A binder for this site on the DinB-like domain-containing protein from Dehalogenimonas faces a mixed surface, where exposed leucines lie among acidic, basic and polar side chains. Covering the greasy parts is favorable, but nearby charges must keep their water or find a partner.

Target sequence: MNSLKKKLLLDSFVAAPDQLESALKSIDLKIVDWKPGQGEWSVRQVVFHVVDGEANYYLRIRKAIAEPGGTVIAYDQNKWTDHFDYPGRSIEEGLRLFRLLRTSTYQLMAQLPDSAWANTVQHSERGTLTLENLLNGTESHVLEHLRQIQDNVTRFANR

The starting minibinder has 63 residues, with two helices joined by a loop: SKSEEAITIYYEVREIYLLKAGKPSYGYGDPDGPDSLEIISEFSDIEDVLVELIEELEEEEEK

This is the structural model for those sequences.
């Protein structure tokens, strides 16, 4: 891993908690639990999906580091949303949990030898993923859902 | 500086590719479709070029 590339990737990775906090800071409480349509999530549901997704990536990244070649498992996000009481949970507590998960993983990855970045896991549905693939996946996941949060706000205004 | 501008471009291009990779296959808790892996591979090639450019600009600015 090129040292400048490593720095650029890790700086982007650790910026996600601030990005999520900024996106949520401007949202009116009237909007947070509004659902845009049938089968679509509220902002609060998206936030806790992002938090639970981060918890899953937390374990996958640690598996790649400590148990290379190990298996990581997909999860059904709709079953988690259906079974867990996301609407009853505090956004502020969700943000703190996301920050701790992301920051803890950042500290671990920032100390890795360059050789560890070639480590892989076997994803039950997607095949072989490198540690770099997992990092990119965490950021893609957060970015997509930040867009979804913004779209909910816009759709509320146009309801 | 020119290196700071190039870093900004790096992150802008990266965001475009990460959003593209997430959208077509996303919705099930993993960003992991064949299309997502192909899109990430396309970014990796461009990323190497941009990282080299940033390194060259930083070296020039240190002189």
């Amino acid at each position: 891993m090129n040292s400048l590339k490593k720095k650029l990737l890790l700086d982007s990775f650790v910026a996600a908690p601030d990005q999520l906090e900024s996106a949520l800071k401007s949202i009116d409480l009237k909007i947070v639990d509004w659902k845009p349509g049938q089968g679509e999530w509220s902002v609060r549901q998206v936030v806790f999906h992002v938090v639970d997704g981060e918890a899953n990536y937390y374990l996958r990244i640690r598996k790649a580091i400590a148990e290379p070649g190990g298996t990581v498992i997909a999860y059904d996000q709709n079953k988690w949303t259906d079974h867990f009481d996301y609407p009853g949970r505090s956004i502020e507590e969700g943000l703190r949990l996301f920050r701790l998960l992301r920051t803890s993983t950042y500290q671990l990855m920032a100390q890795l030898p360059d050789s560890a970045w070639a480590n892989t896991v076997q994803h039950s549905e997607r095949g072989t993923l490198t540690l770099e693939n997992l990092l990119n996946g965490t950021e893609s996941h957060v970015l997509e859902h930040l867009r979804q949060i913004q779209d909910n706000v816009t759709r509320f205004a146009n309801r | 500086s020119k290196s700071e501008e190039a870093i900004t471009i790096y992150y802008e291009v990266r965001e475009i590719y990460l959003l593209k990779a997430g959208k077509p296959s996303y919705g099930y808790g993993d960003p992991d479709g064949p299309d997502s892996l192909e899109i990430i591979s396309e970014f990796s090639d461009i990323e190497d070029v941009l990282v080299e450019l940033i390194e060259e600009l930083e070296e020039e600015e240190e002189k």

All structures and outcomes here are computed by a model, so they are plausible but unmeasured. Each design mutates the current lead, initially the starting sequence. Residues belong to the binder unless marked as the target's.

Problem 1. Tyr10 and Val51 cover target Leu8, Leu4 and Lys5, Glu15 grazes target Leu143, and Asp32's backbone hydrogen-bonds to target Arg126. What do Y10M, E15I, D32G and V51Y do?

Solution. The design ranks far worse, with no reliable pose. Reshaping the cover over the target's first helix may contribute.

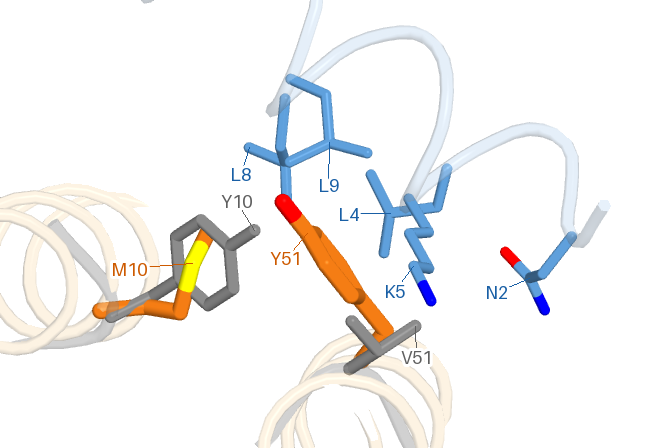
V51Y and Y10M overlaid on the lead's pose near target Leu4 and Leu8, with old side chains gray, new ones orange and target residues blue. Here and below, any dashes link polar atoms that lie close in one sampled model; the text counts only contacts that most of the models share.

Problem 2. Consider Y10W, L18I, L37F and E55I. Tyr10, Leu37 and Glu55 rest on target Leu8, Leu129 and Leu4 respectively, and Leu18 on target Glu139, Ser140 and Leu143. What follows?

Solution. The modelled interaction gets much weaker. The new rings reach target Leu9 and Arg126, but the binder shifts, losing position 18's backbone hydrogen bond to target Ser140 and Arg14's salt bridge to target Glu139. Those losses probably outweigh the extra packing.

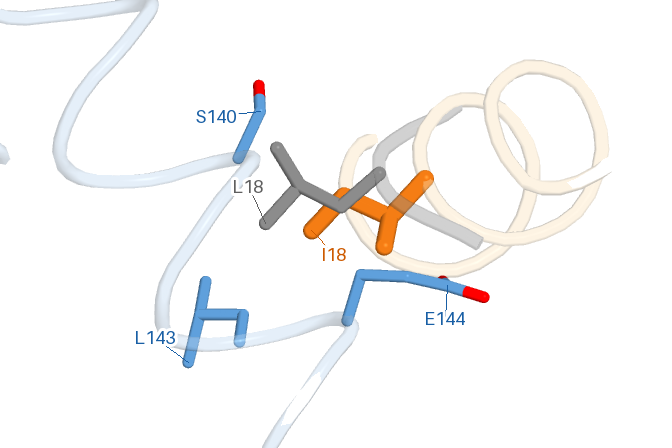
L18I near target Ser140, Leu143 and Glu144, with the old binder overlaid on the new pose.

Problem 3. Arg14 bonds to target Asn136 and Glu139, Leu18 covers target Leu143, Lys23 lies near target Arg147, and Pro34 skims target Arg126. How do R14Q, L18F, K23W and P34E fare?

Solution. They rank worse. Phe18 adds contact with target Asn136, but shorter, neutral Gln14 keeps neither of arginine's bonds, a likely cost.

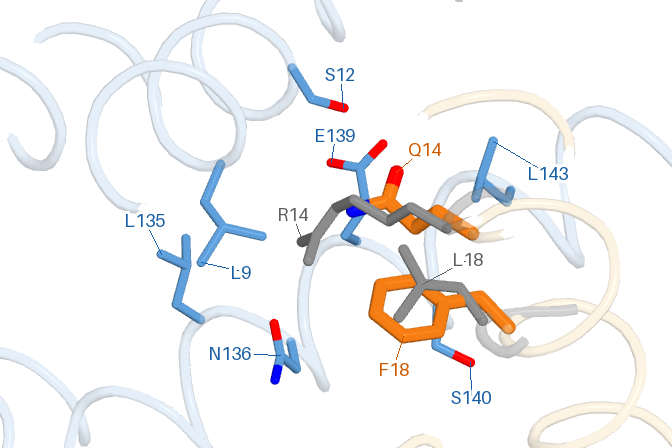
L18F and R14Q beside target Asn136, Glu139 and Leu143.

Problem 4. Arg14 and Glu47 pair with target Glu139 and Lys5, Tyr26 meets target Glu144, and Glu15 brushes target Leu143. What comes of R14A, E15A, Y26M and E47Q?

Solution. A much weaker modelled interaction results. In a shifted pose, Ala15 meets target Arg147 and Gln47 meets target Lys5 and Leu9. Both salt bridges are gone, and they may have helped align the helices.

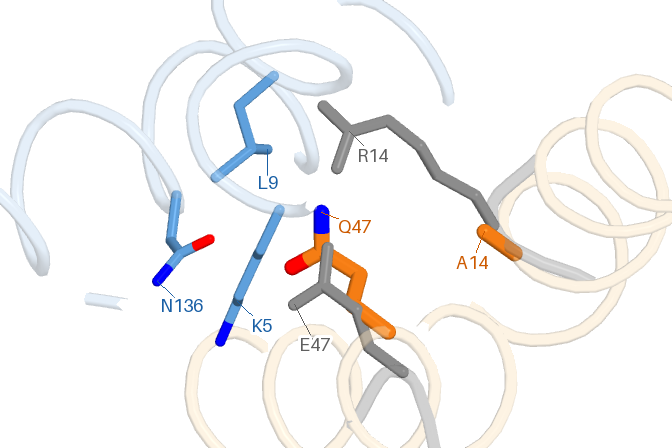
E47Q and R14A near target Lys5 and Asn136, with the old binder overlaid on the new pose.

Problem 5. Tyr10 covers target Leu8, Glu55 hydrogen-bonds to target Asn2, and Glu15 and Pro34 are peripheral. What about Y10M, E15D, P34F and E55D?

Solution. This design ranks far worse. It cannot be placed reliably, so no contacts explain the drop.

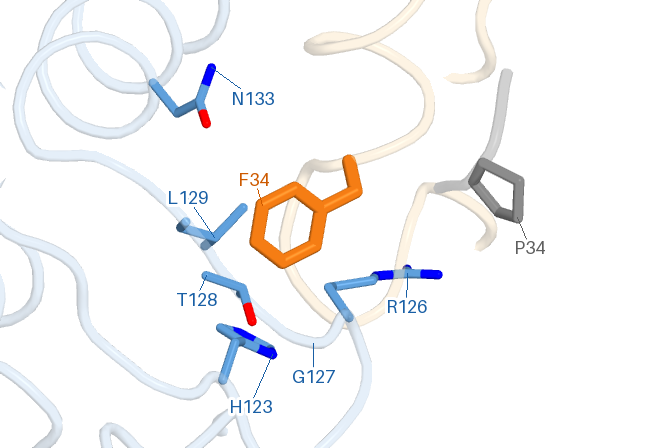
P34F overlaid on the lead's pose near target Arg126 and Leu129.

Problem 6. Leu19 lies against target Leu143 and Arg147, Tyr26 meets target Glu144, and Ala21 and Ile40 hardly reach the target. What do L19I, A21P, Y26F and I40L bring?

Solution. The modelled interaction gets weaker. The binder moves, taking Ile19 to target Glu144 and Phe26 to target Asn78, and Leu18 loses its bond to target Ser140. Proline, lacking a backbone NH, may distort the first helix.

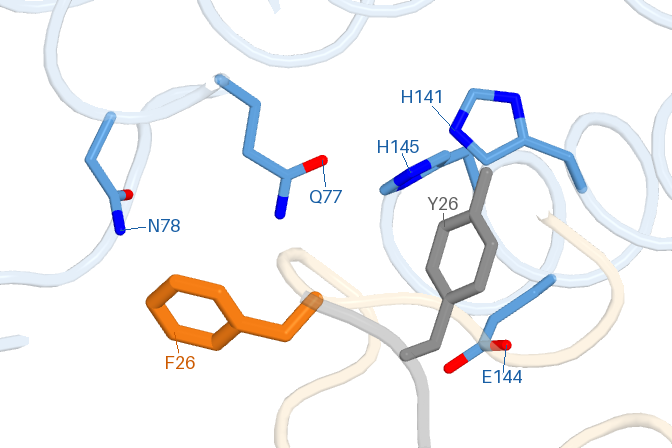
Y26F near target Asn78 and Glu144.

Problem 7. Tyr11 covers target Leu8 and hydrogen-bonds to its backbone, Tyr26 and Pro31 meet target Glu144 and Tyr57, and Gly33 skims target Arg126. How do Y11N, Y26G, P31G and G33S rank?

Solution. They rank worse. Asn11 and Gly26 have no stable partners, although Arg14 gains target Leu9 and Ser12. Asparagine is plausibly too short to replace Tyr11.

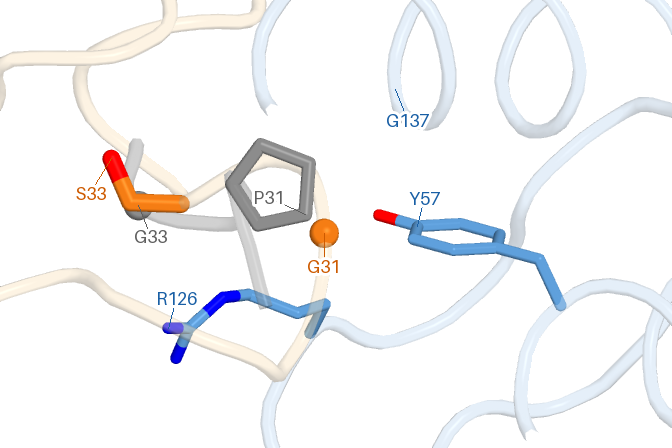
P31G and G33S near target Tyr57 and Arg126.

Problem 8. Arg14 and Asp30 pair with target Glu139 and Arg60, Gly22's backbone bonds to target Ser140, and Gly29 grazes target Gln77. What follows R14Y, G22S, G29M and D30E?

Solution. The modelled interaction becomes far weaker, and the pose uncertain. Tyrosine cannot supply Arg14's charge, which is one possible cause.

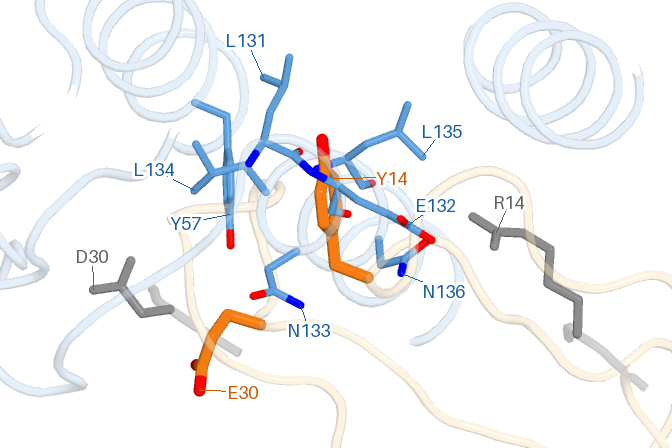
D30E and R14Y overlaid on the lead's pose near target Tyr57 and Asn136.

Problem 9. Arg14 bonds to target Asn136 and Glu139, Leu19 and Leu37 cover target Leu143 and Leu129, and Tyr28 brushes target Gln77. What do R14K, L19M, Y28F and L37T do?

Solution. The design ranks worse. In a shifted pose, Lys14 keeps the salt bridge but not the hydrogen bond, and Met19 and Thr37 leave those target leucines. Conserving charge apparently does not suffice here.

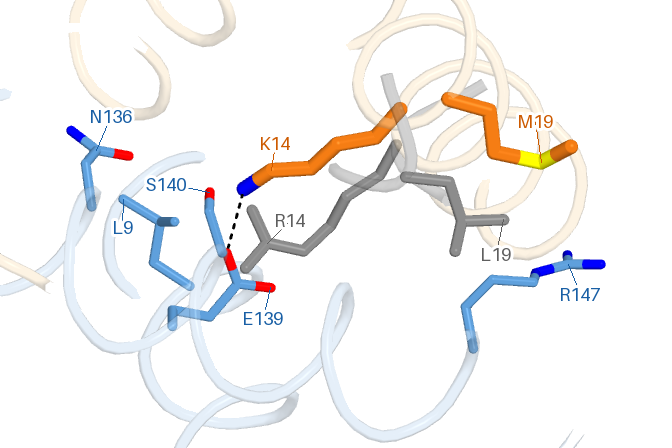
R14K and L19M near target Glu139 and Arg147, with the old binder overlaid on the new pose.

Problem 10. Glu15 skims target Leu143, Leu37 and Val51 cover target Leu129 and Leu4, and Glu47 pairs with target Lys5. How do E15L, L37M, E47I and V51L fare?

Solution. They rank far worse, and no dependable pose emerges. Taking away target Lys5's acidic partner may be partly responsible.

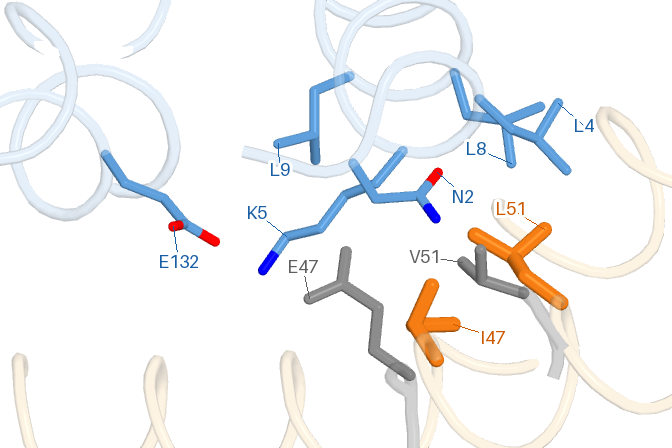
V51L and E47I overlaid on the lead's pose near target Leu4 and Lys5.

Problem 11. Tyr26 meets target Glu144, Gly29 grazes target Gln77, Asp30 bonds to target Arg60 and His123, and Glu55 to target Asn2. What comes of Y26Q, G29H, D30T and E55H?

Solution. The modelled interaction weakens. His29 settles against target Arg126, but the other new residues scarcely reach the target, so the lost contacts seem to go largely unreplaced.

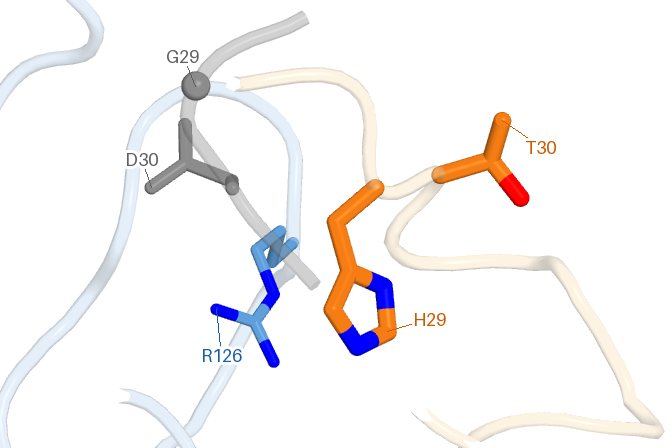
D30T and G29H near target Arg126, with the old binder overlaid on the new pose.

Problem 12. Tyr11, Arg14 and Asp32 bond to target Leu8, Glu139 and Arg126 respectively, and Lys23 sits near target Arg147. What about Y11I, R14N, K23L and D32N?

Solution. The ranking is far worse, with no trustworthy pose. Losing the polar groups at 11 and 14 probably outweighs any relief from charge repulsion at 23.

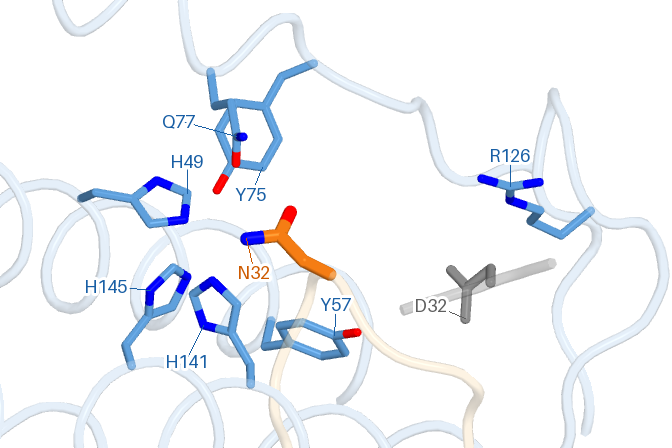
D32N overlaid on the lead's pose near target Tyr57 and Arg126.

Problem 13. The backbones of Gly22 and Asp32 bond to target Ser140 and Arg126, Tyr26 meets target Glu144, and Asp30 bonds to target Arg60 and His123. What follows G22A, Y26G, D30N and D32L?

Solution. The modelled interaction gets stronger, and all four mutations enter the current lead. Leu32 nestles against target Tyr57 and Leu129, while Ala22 keeps the backbone bond and, like Lys23, now contacts target Glu144. Asn30 rests on target Arg126, Gly26 has no stable partner, and Arg14 gains target Leu9 and Ser12. New nonpolar packing plausibly repays the lost polar bonds, though no mutation is tested alone.

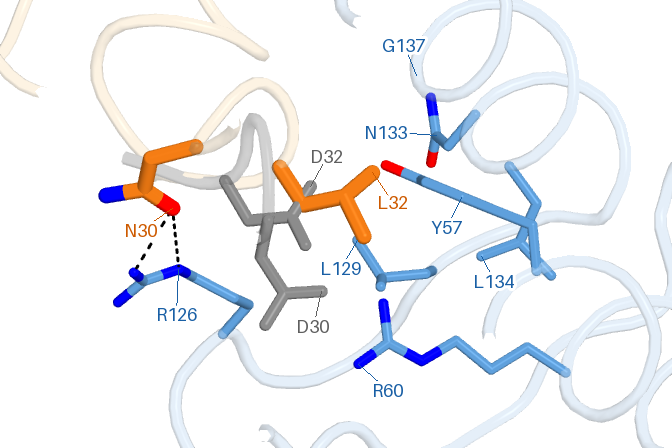
D32L and D30N among target Tyr57, Arg60, Arg126 and Leu129.

Problem 14. Arg14 now engages target Leu9, Ser12, Asn136 and Glu139, Lys23 pairs with target Glu144, and Pro34 and Glu58 are peripheral. How do R14N, K23H, P34L and E58W rank?

Solution. They rank far worse, leaving the placement unresolved. Neither asparagine nor mostly neutral histidine is likely to sustain a salt bridge to those glutamates.

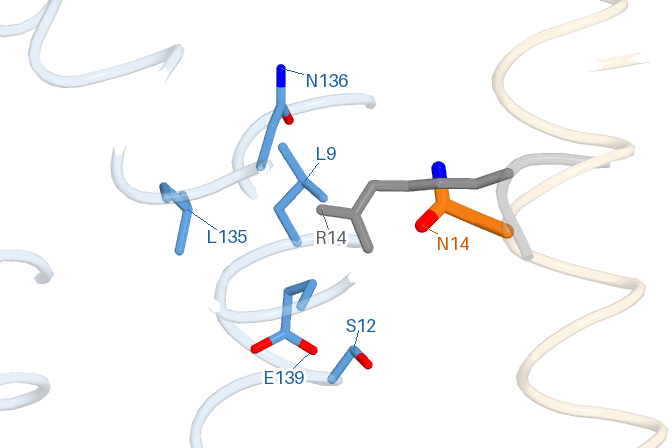
R14N near target Ser12, Asn136 and Glu139.

Problem 15. Tyr10 and Tyr11 cover target Leu8, Tyr28 lies against target Glu144, His145 and Gln148, and Pro31 against target Gly137. What do Y10A, Y11K, Y28S and P31G do?

Solution. The modelled interaction gets much weaker, without a credible pose. Stripping out these rings presumably removes packing surface and loosens the loop.

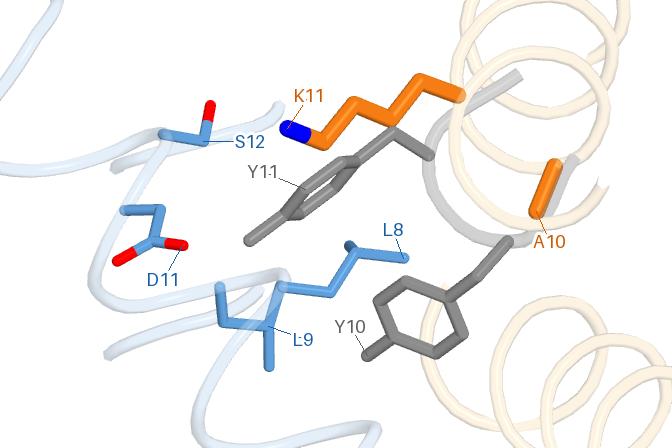
Y11K and Y10A near target Leu8 and Ser12.

Problem 16. Lys23 pairs with target Glu144 near target Arg147, Gly29 has no stable partner, and Gly33 and Ile40 skim target Arg126 and Asn136. What comes of K23R, G29A, G33S and I40M?

Solution. The design ranks better and becomes the current lead, with all four mutations kept. Arg23 holds the salt bridge without the close approach to positive target Arg147, and flexible Met40 packs against target Asn136. Either could help, while Ala29 and Ser33 add no contacts.

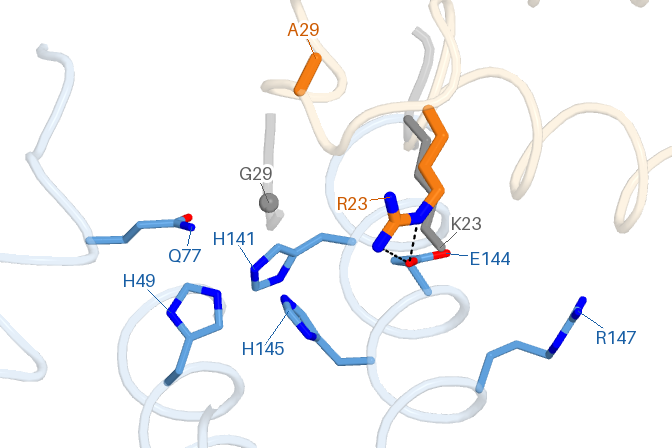
K23R and G29A near target Gln77, Glu144 and Arg147.

Problem 17. Tyr10 covers target Leu8, Glu47 pairs with target Lys5, and Ser33 and Glu58 are peripheral. How do Y10G, S33H, E47L and E58Y fare?

Solution. They rank far worse, and the pose is uncertain. Glycine may destabilize the first helix as well as uncover target Leu8, and leucine cannot form a salt bridge.

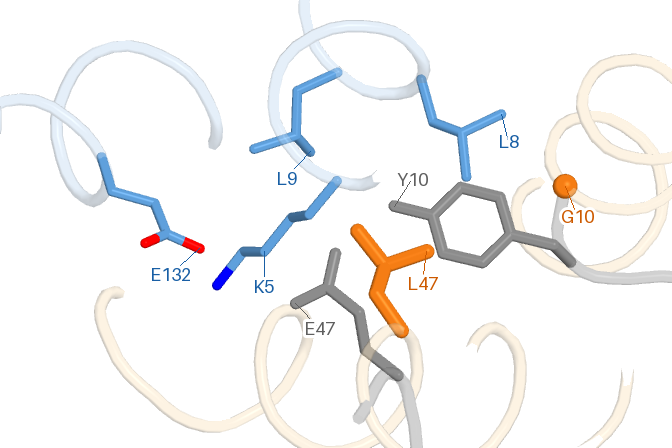
E47L and Y10G overlaid on the lead's pose near target Lys5 and Leu8.

Problem 18. Glu15 and Leu19 touch target Leu143, Arg23 pairs with target Glu144, and Ile54 covers target Leu4. What follows E15W, L19E, R23Y and I54T?

Solution. The modelled interaction is weaker. Trp15 reaches target Gln19, and the binder's Glu19 pairs with target Arg147. However, Tyr23 forms no salt bridge and Leu18 leaves target Leu143, losses that may outweigh the gains.

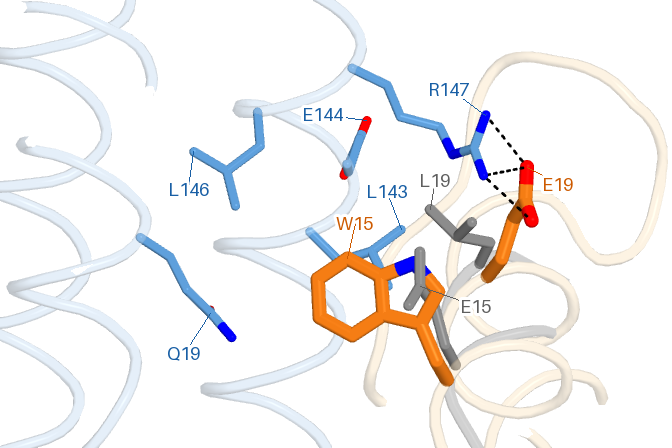
L19E and E15W beside target Gln19, Leu143 and Arg147.

Problem 19. Leu19 lies on target Leu143 and Arg147, Pro31 meets target Gly137, and Arg23 and Glu47 pair with target Glu144 and Lys5. What about L19F, R23A, P31S and E47Q?

Solution. This design ranks worse. Ser31 hydrogen-bonds to target Tyr57 and Gly137, Gln47 to target Glu132, and Asp48 takes over pairing with target Lys5. Ala23 loses contact and packing along the first helix thins, which probably costs more.

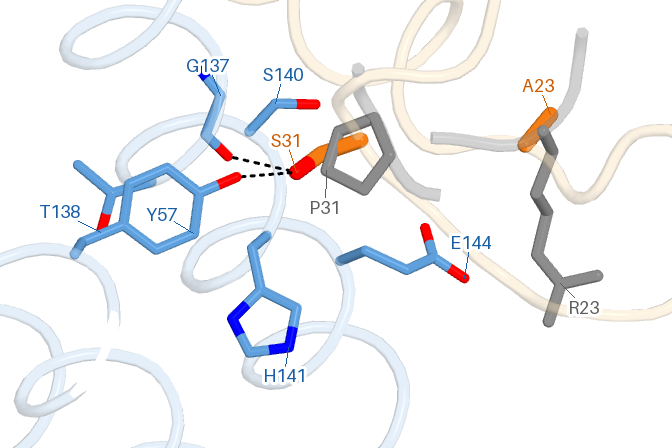
P31S and R23A near target Tyr57, Gly137 and Glu144.

The best overall is design 16, which ranks far better than the start and has a confidently predicted interface. It carries G22A, K23R, Y26G, G29A, D30N, D32L, G33S and I40M.

Final sequence: SKSEEAITIYYEVREIYLLKAARPSGGYANPLSPDSLEIMSEFSDIEDVLVELIEELEEEEEK

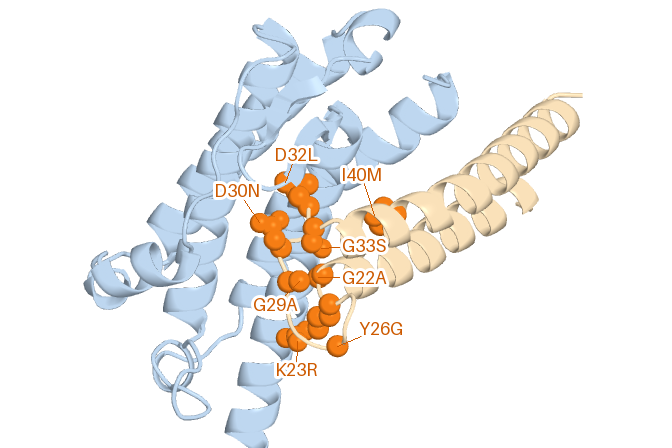
The final complex, with the target pale blue, the binder pale orange and side chains that differ from the start as orange spheres.

The predictions favor a first helix that combines packing with long polar side chains. Tyr10 and Tyr11 cover target Leu8, Arg14 links target Ser12, Asn136 and Glu139, and Leu18 and Leu19 cover target Leu143. The backbones of Leu18 and small Ala22 bond to target Ser140.

In the loop, they favor a positive residue at 23 for target Glu144, proline at 31 against target Gly137, and a hydrophobic residue at 32 for target Tyr57 and Leu129. On the second helix, nonpolar Leu37 and Met40 meet target Leu129 and Asn136, Val51 and Ile54 cover target Leu4, and Glu47 and Glu55 bond to target Lys5 and Asn2.

The predictions argue against proline inside the first helix, and against trading established contacts for bulk. Every design that replaces Tyr10, Tyr11, Arg14, Leu18, Leu19 or Glu47 ranks worse or far worse, although the mutations always come in groups, so each residue's share remains an inference.